The target is an arylsulfate sulfotransferase from Alphaproteobacteria.

Target sequence: MDKRSLSIAGHRTSIALEPEFWAALEFMAAEKSQTMAGLIRDIDENRETANLSSAARLAVLRWYQSRAAAL

Starting nanobody, numbered sequentially along the chain: QLQLQESGPGLVKPSETLSLTCTVSGGSISRIFYIWGWIRQPPGKGLEWIGHIDSSGFTKYNPSLENRVTISVDTSKNQFSLKLSSVTAADTAVYYCARKALLNLSDFHRGQGTLVTVSS

Here is the predicted structure of the unmutated complex.
Amino acid sequence: MDKRSLSIAGHRTSIALEPEFWAALEFMAAEKSQTMAGLIRDIDENRETANLSSAARLAVLRWYQSRAAAL
Amino acid sequence: QLQLQESGPGLVKPSETLSLTCTVSGGSISRIFYIWGWIRQPPGKGLEWIGHIDSSGFTKYNPSLENRVTISVDTSKNQFSLKLSSVTAADTAVYYCARKALLNLSDFHRGQGTLVTVSS
């Protein structure tokens, strides 16, 4: 479990994710030429869940699912 | 407010290519967590997923159609398109473009649909 602190809209937010999820998020951000903070902000602003770490894991899962099969 | 509008010829001759465009307003096609798709409904039948494209240009197609289908995106016009080659009467259907949000699976928007008839 790797913890990172990010500045989101002037507030520091701490997120803990397994290394595999950080690697996936870094790949996703690089593909879109987007910063990690920008990507997490998109997830935070649009999440269905109360927990940002859970929302980030779901975002990774659904992004890969969209490339593997019909959604 | 998001709007999706299908456009293209309503009549296509057999063996020719069906070509449709979806114009998107009230939202950007370039956002990472959305997929943009085409679905169709033949007369008296259920909905059939044709395929989808994401903002990076990655496509996924229905295996039964994949050798005849091309979906593409034009970010400068905020549009995405469908080409279906070698059409027959079986391709007569109402065609819909759609957007699905990956971050909120209940966030699904579909256009009004356009009837395409394949006939001599």
């Amino acid at each position: 479990m790797d913890k990172r602190s990010l500045s989101i809209a002037g507030h520091r937010t701490s997120i803990a994710l397994e290394p595999e999820f950080w690697a996936a998020l870094e790949f996703m951000a690089a593909e879109k030429s987007q910063t990690m903070a920008g990507l997490i902000r998109d997830i935070d602003e649009n999440r269905e869940t109360a927990n940002l770490s859970s929302a980030a894991r779901l975002a990774v899962l659904r992004w890969y699912q969209s490339r593997a099969a019909a959604l | 407010q998001l709007q999706l509008q299908e456009s293209g010829p309503g009549l296509v001759k057999p063996s020719e290519t069906l070509s449709l465009t979806c114009t998107v307003s009230g939202g950007s096609i370039s956002r990472i967590f959305y997929i943009w798709g085409w679905i169709r409904q033949p007369p008296g039948k259920g909905l059939e997923w044709i395929g989808h494209i994401d903002s990076s240009g990655f496509t996924k197609y229905n295996p039964s159609l994949e050798n005849r289908v091309t979906i593409s995106v034009d970010t400068s016009k905020n549009q995405f398109s469908l080409k279906l080659s070698s059409v027959t009467a079986a391709d007569t259907a109402v065609y819909y473009c759609a957007r699905k949000a990956l971050l909120n699976l209940s966030d699904f928007h579909r256009g009004q649909g356009t009837l395409v008839t394949v006939s001599s």

All structures and binding effects described here come from computation rather than experiment.

## Positions 33 and 102

What happens when the nanobody takes F33Y in CDR1 and L102P in CDR3? Computed binding goes down sharply. F33 nestles against the target's M28, L39, D42, I43 and A59, while L102 touches target R62 and S66 and hydrogen-bonds to R62 through its backbone. The variant cannot be placed reliably. A hydroxyl may suit that largely nonpolar patch poorly, and proline may distort CDR3, but their effects cannot be separated.

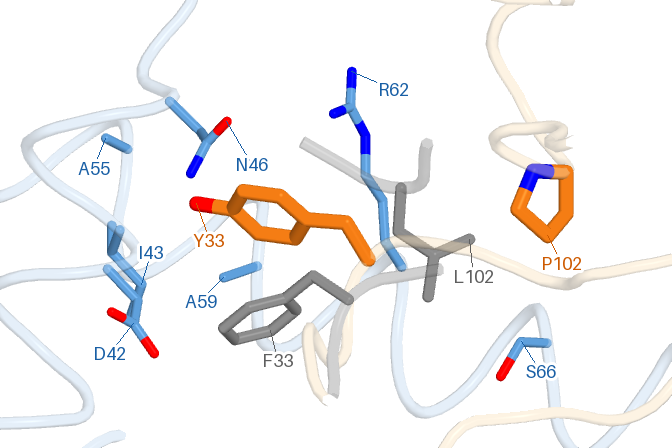
F33Y and L102P near target D42, I43, A59, R62 and S66, with old side chains gray, new ones orange and target residues blue. In every panel, a dashed line is a polar contact in that particular model; the text goes by what most predictions agree on, which may be fewer bonds.

## Position 30

How does S30W in CDR1 fare? It is predicted to weaken binding. In the parent, the best design so far, the backbone of S30 hydrogen-bonds to target K32. The variant's contacts are uncertain, though bulky tryptophan might shift the loop.

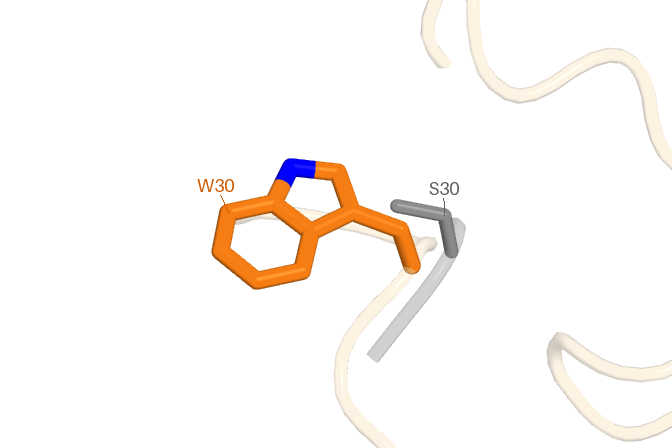
S30W, with no target residue near enough to show.

## Position 58

What does F58A do in CDR2? Computed binding drops steeply. F58 lies against target R67, and aromatic rings pair well with arginine's flat, charged end. No dependable bound structure emerges, but alanine presumably loses that contact.

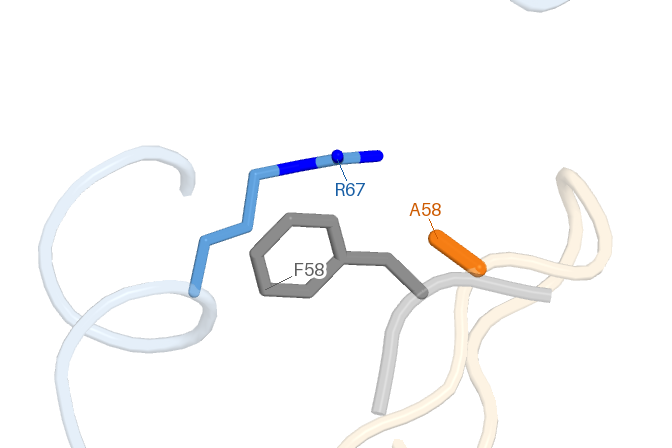
F58A beside target R67.

## Position 102

What about L102Q in CDR3? It is predicted to weaken binding greatly. Leucine rests on target R62 and S66, whereas the variant has no trustworthy placement. Polar, flexible glutamine may fit this stretch of helix less well.

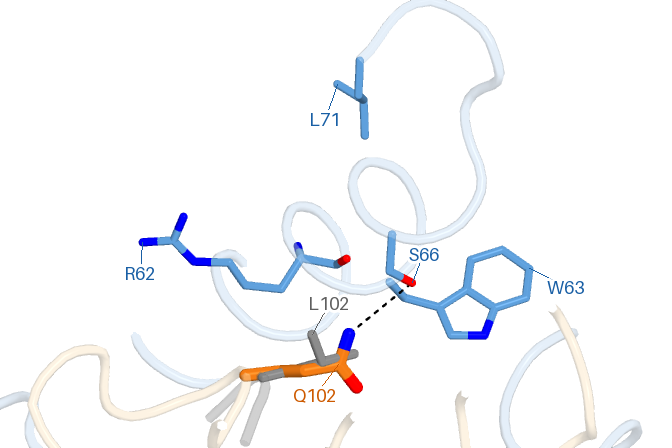
L102Q with target R62, W63, S66 and L71.

## Position 31

What follows from R31H in CDR1? Computed binding is essentially unchanged, and the substitution is not kept. R31 has no consistent partner in this parent, and histidine only grazes target D42. Binder L102 gains contact with target W63, without evident benefit.

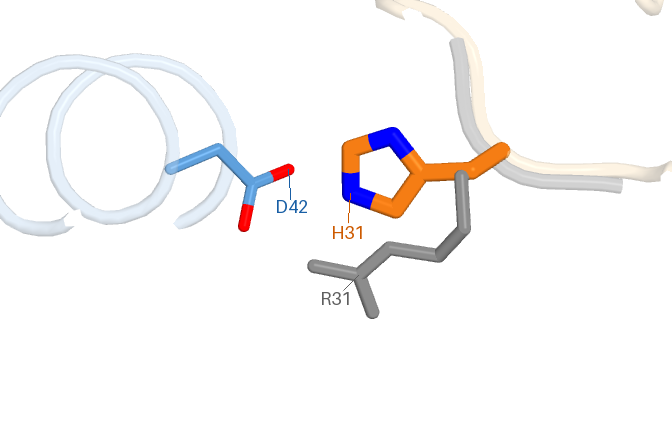
R31H beside target D42.

## Position 105

How does L105D in CDR3 affect binding? Computed binding goes far down. L105 leans on target R62. Although aspartate could in principle pair with arginine, the variant finds no reliable binding position, suggesting that leucine's nonpolar fit matters more than an opposite charge.

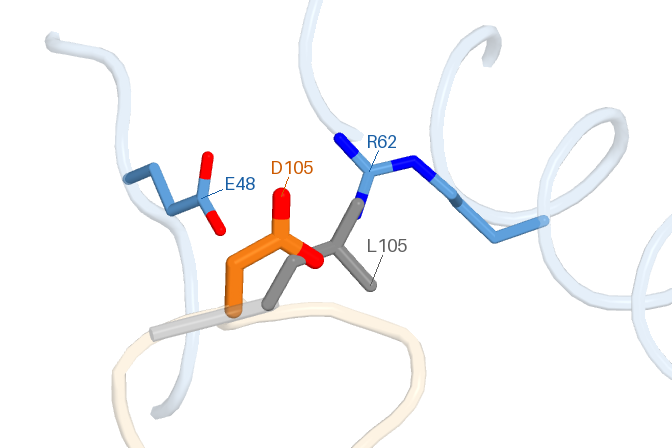
L105D with target E48 and R62.

## Positions 52 and 55

What do H52I and S55I do together in CDR2? They are predicted to weaken binding severely. H52 touches target S66 and hydrogen-bonds to its backbone, while S55 hydrogen-bonds to target K32. Isoleucine side chains cannot make such bonds, which may explain the loss, but the new contacts are unresolved and neither substitution can be singled out.

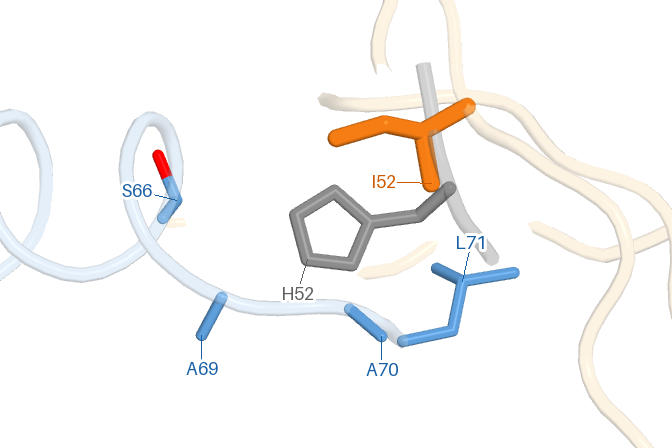
H52I with target S66, A69, A70 and L71.

## Position 58 again

How does F58E in CDR2 compare with the parent? Computed binding is much lower. Glutamate replaces the ring lying on target R67, and no convincing complex results. As with alanine, the likely problem is lost aromatic packing, for which a negative charge seems no substitute.

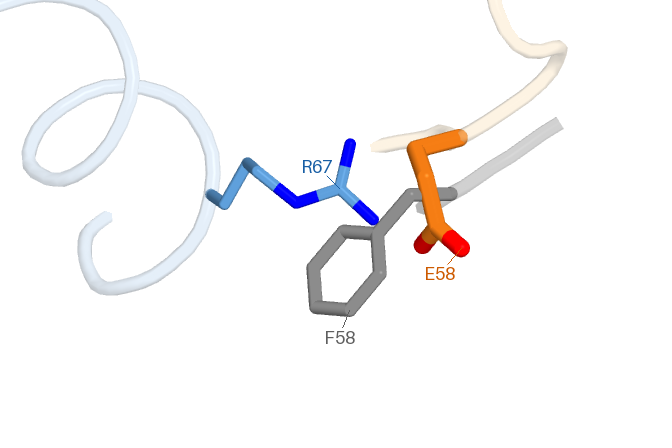
F58E beside target R67.

## Positions 35 and 103

What comes of pairing I35L in CDR1 with L103N in CDR3? Computed binding falls heavily. I35 contacts target L71, and L103 sits against target I43, N46 and A59. Putting polar asparagine on that partly nonpolar surface is the larger chemical change, but the variant's placement is uncertain and either substitution could be responsible.

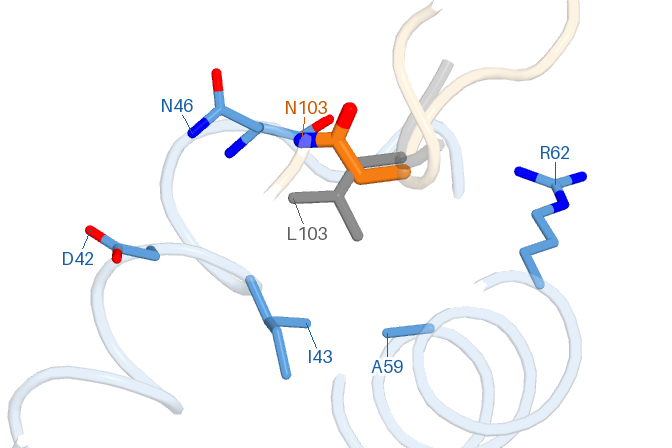
L103N, overlaid on the parent's pose, with target D42, I43, N46, A59 and R62.

## Position 104

What is the effect of N104K in CDR3? It is predicted to strengthen binding, and this variant replaces the starting design as the parent. Both asparagine and lysine lie against E48 in a target loop. Attraction between opposite charges is a plausible reason for the gain, although no salt bridge appears.

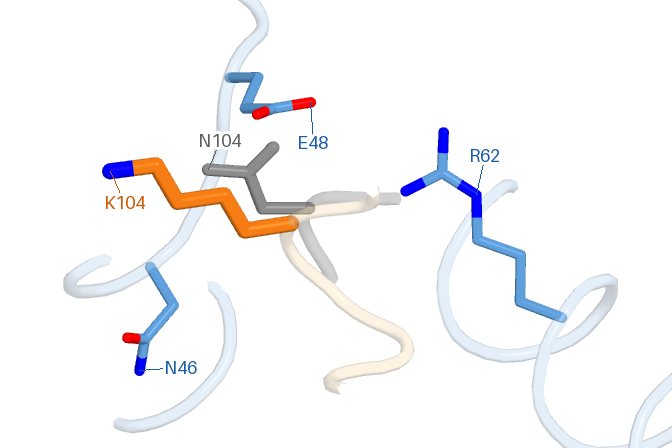
N104K with target N46, E48 and R62.

## Position 105 again

How does the new parent respond to L105F in CDR3? Computed binding goes down sharply. Leucine contacts target R62, but where phenylalanine would sit is unclear. Since aspartate also fares poorly, the site probably depends on leucine's size and shape as well as its nonpolar character.

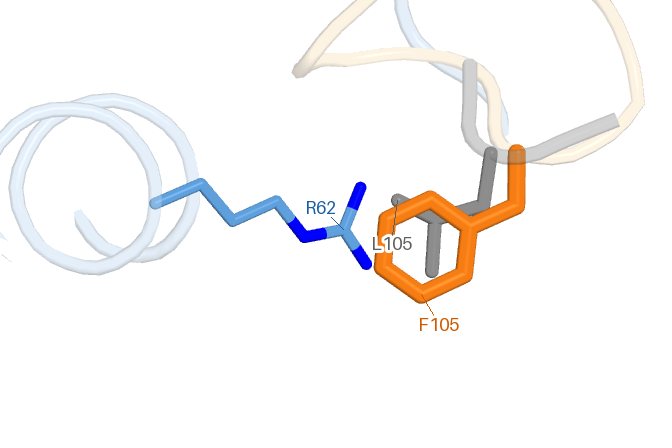
L105F beside target R62.

## Position 101

What happens with A101D in CDR3? Computed binding goes up, and D101 is carried forward with K104. Neither alanine nor aspartate consistently touches the target, but neighboring residues add contacts: L102 with target W63, L103 with target D42, and K104 with target N46. Meanwhile, the S30 backbone and S55 side chain lose hydrogen bonds to target K32. The benefit may be indirect, through a change in how CDR3 settles.

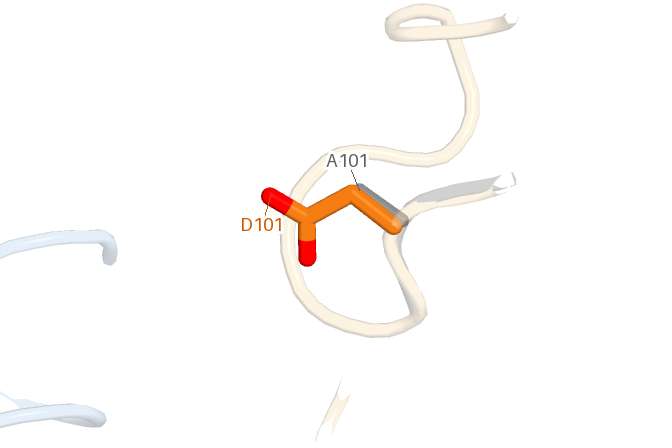
A101D, with no target residue near enough to show.

## Position 102 again

How does L102M in CDR3 fare? It is predicted to weaken binding greatly. Methionine keeps the backbone hydrogen bond to target R62 and the packing against R62 and W63, but loses S66, while binder S55 gains packing against target K32. Leucine's branched shape may fit best, though these modest changes hardly explain so large a drop.

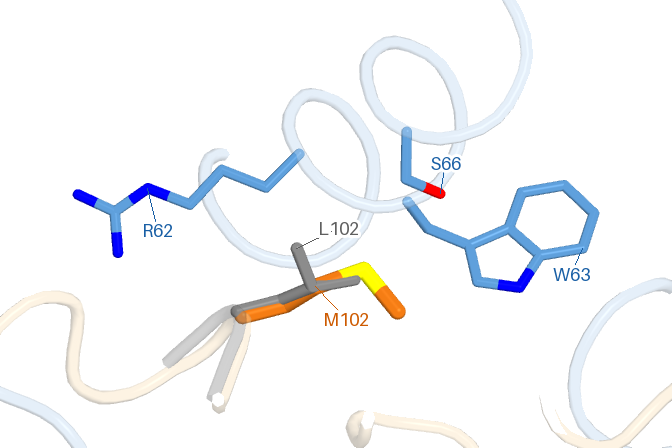
L102M with target R62, W63 and S66.

## Position 55

What does S55E do in CDR2? Computed binding drops steeply. In this parent, S55 hydrogen-bonds to target K32 through its backbone, whereas glutamate lies against K32 and forms a salt bridge. Binder S56 gives up its hydrogen bond and packing with target E31 for a hydrogen bond to K32. H52 loses touch with target A70, and S106 gains a hydrogen bond to target E48. The rearrangement of CDR2 may cost more than the new bonds return.

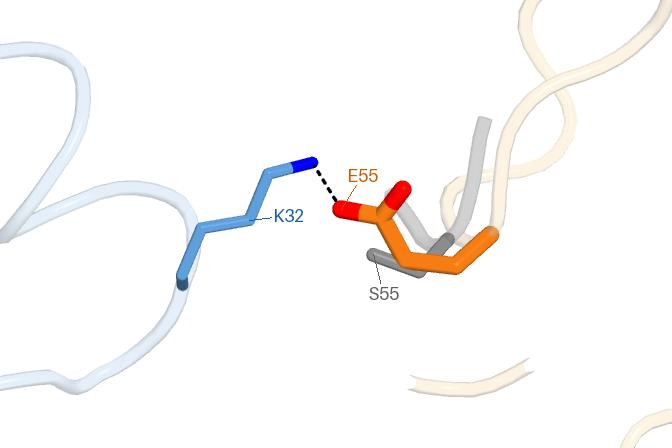
S55E beside target K32.

## Position 54

And D54L, next door in CDR2? It is predicted to weaken binding severely. A salt bridge with target R67 gives way to packing against S66 and R67. The hydrogen bonds from S56 to target E31 and from K60 to the target's A68 backbone disappear, as does the contact of H52 with target A70. Binder I32 reaches target W63, but the added packing apparently cannot replace the polar network.

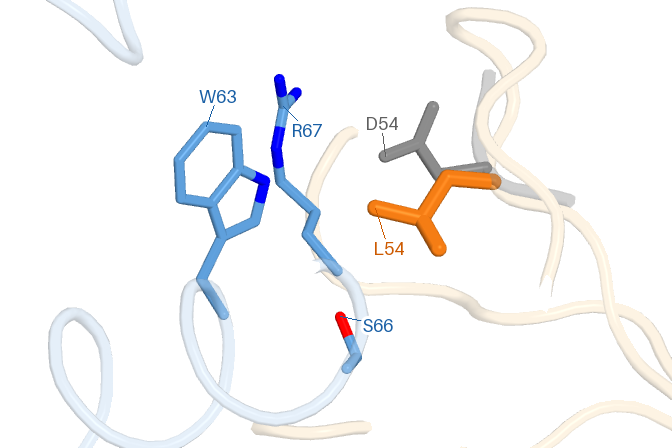
D54L with target W63, S66 and R67.

## Positions 60 and 106

What results from K60Y in CDR2 together with S106A in CDR3? Computed binding goes up, and both are kept. Tyrosine preserves lysine's hydrogen bond to the target's A68 backbone and its packing against A68 and A69, and it also reaches R67. Alanine gives up serine's faint contact with target E48. Another ring beside R67 could explain the gain, but neither substitution is tested alone.

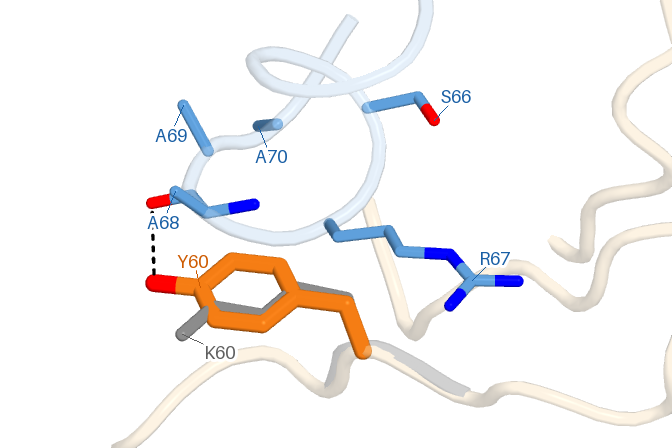
K60Y with target S66, R67, A68, A69 and A70.

## The resulting design

Which variant comes out best? The one carrying K60Y, A101D, N104K and S106A is predicted to bind far more strongly than the start, with moderate confidence in its modelled interface.

Its sequence: QLQLQESGPGLVKPSETLSLTCTVSGGSISRIFYIWGWIRQPPGKGLEWIGHIDSSGFTYYNPSLENRVTISVDTSKNQFSLKLSSVTAADTAVYYCARKDLLKLADFHRGQGTLVTVSS

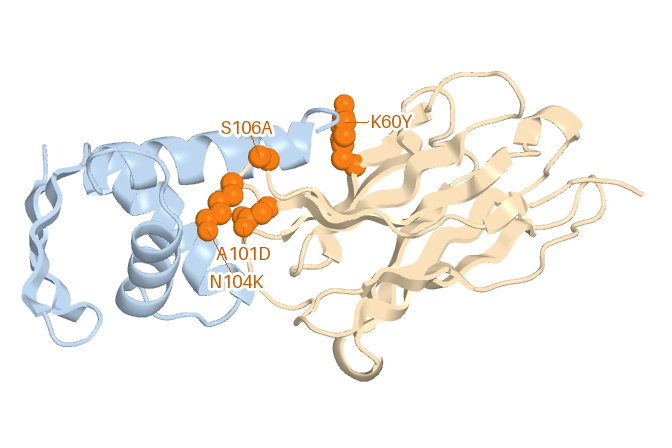
The whole final complex, with the target pale blue, the binder pale orange and side chains that differ from the start as orange spheres.

What does this target want from a binder? The predictions favor closely fitting nonpolar side chains on its helices: binder I32 and F33 around target M28 and L39, L103 against I43 and A59, and L102 and L105 along R62. Binder I35, W49 and K100 hold the target's tail at A70 and L71.

Around target R67, they favor an acid at binder position 54 and an aromatic ring at 58, probably also at 60, with H52 bonding to the target's S66 backbone. In CDR3, they prefer lysine at 104, beside target E48, and aspartate at 101 despite its lack of a steady partner.

They argue against replacing the leucines at 102 and 105, even with methionine or phenylalanine respectively, and against tryptophan at 30 or leucine at 54. They also discourage adding an acid simply because a positive target residue is near: at binder positions 55, 58 and 105, doing so sharply lowers computed binding.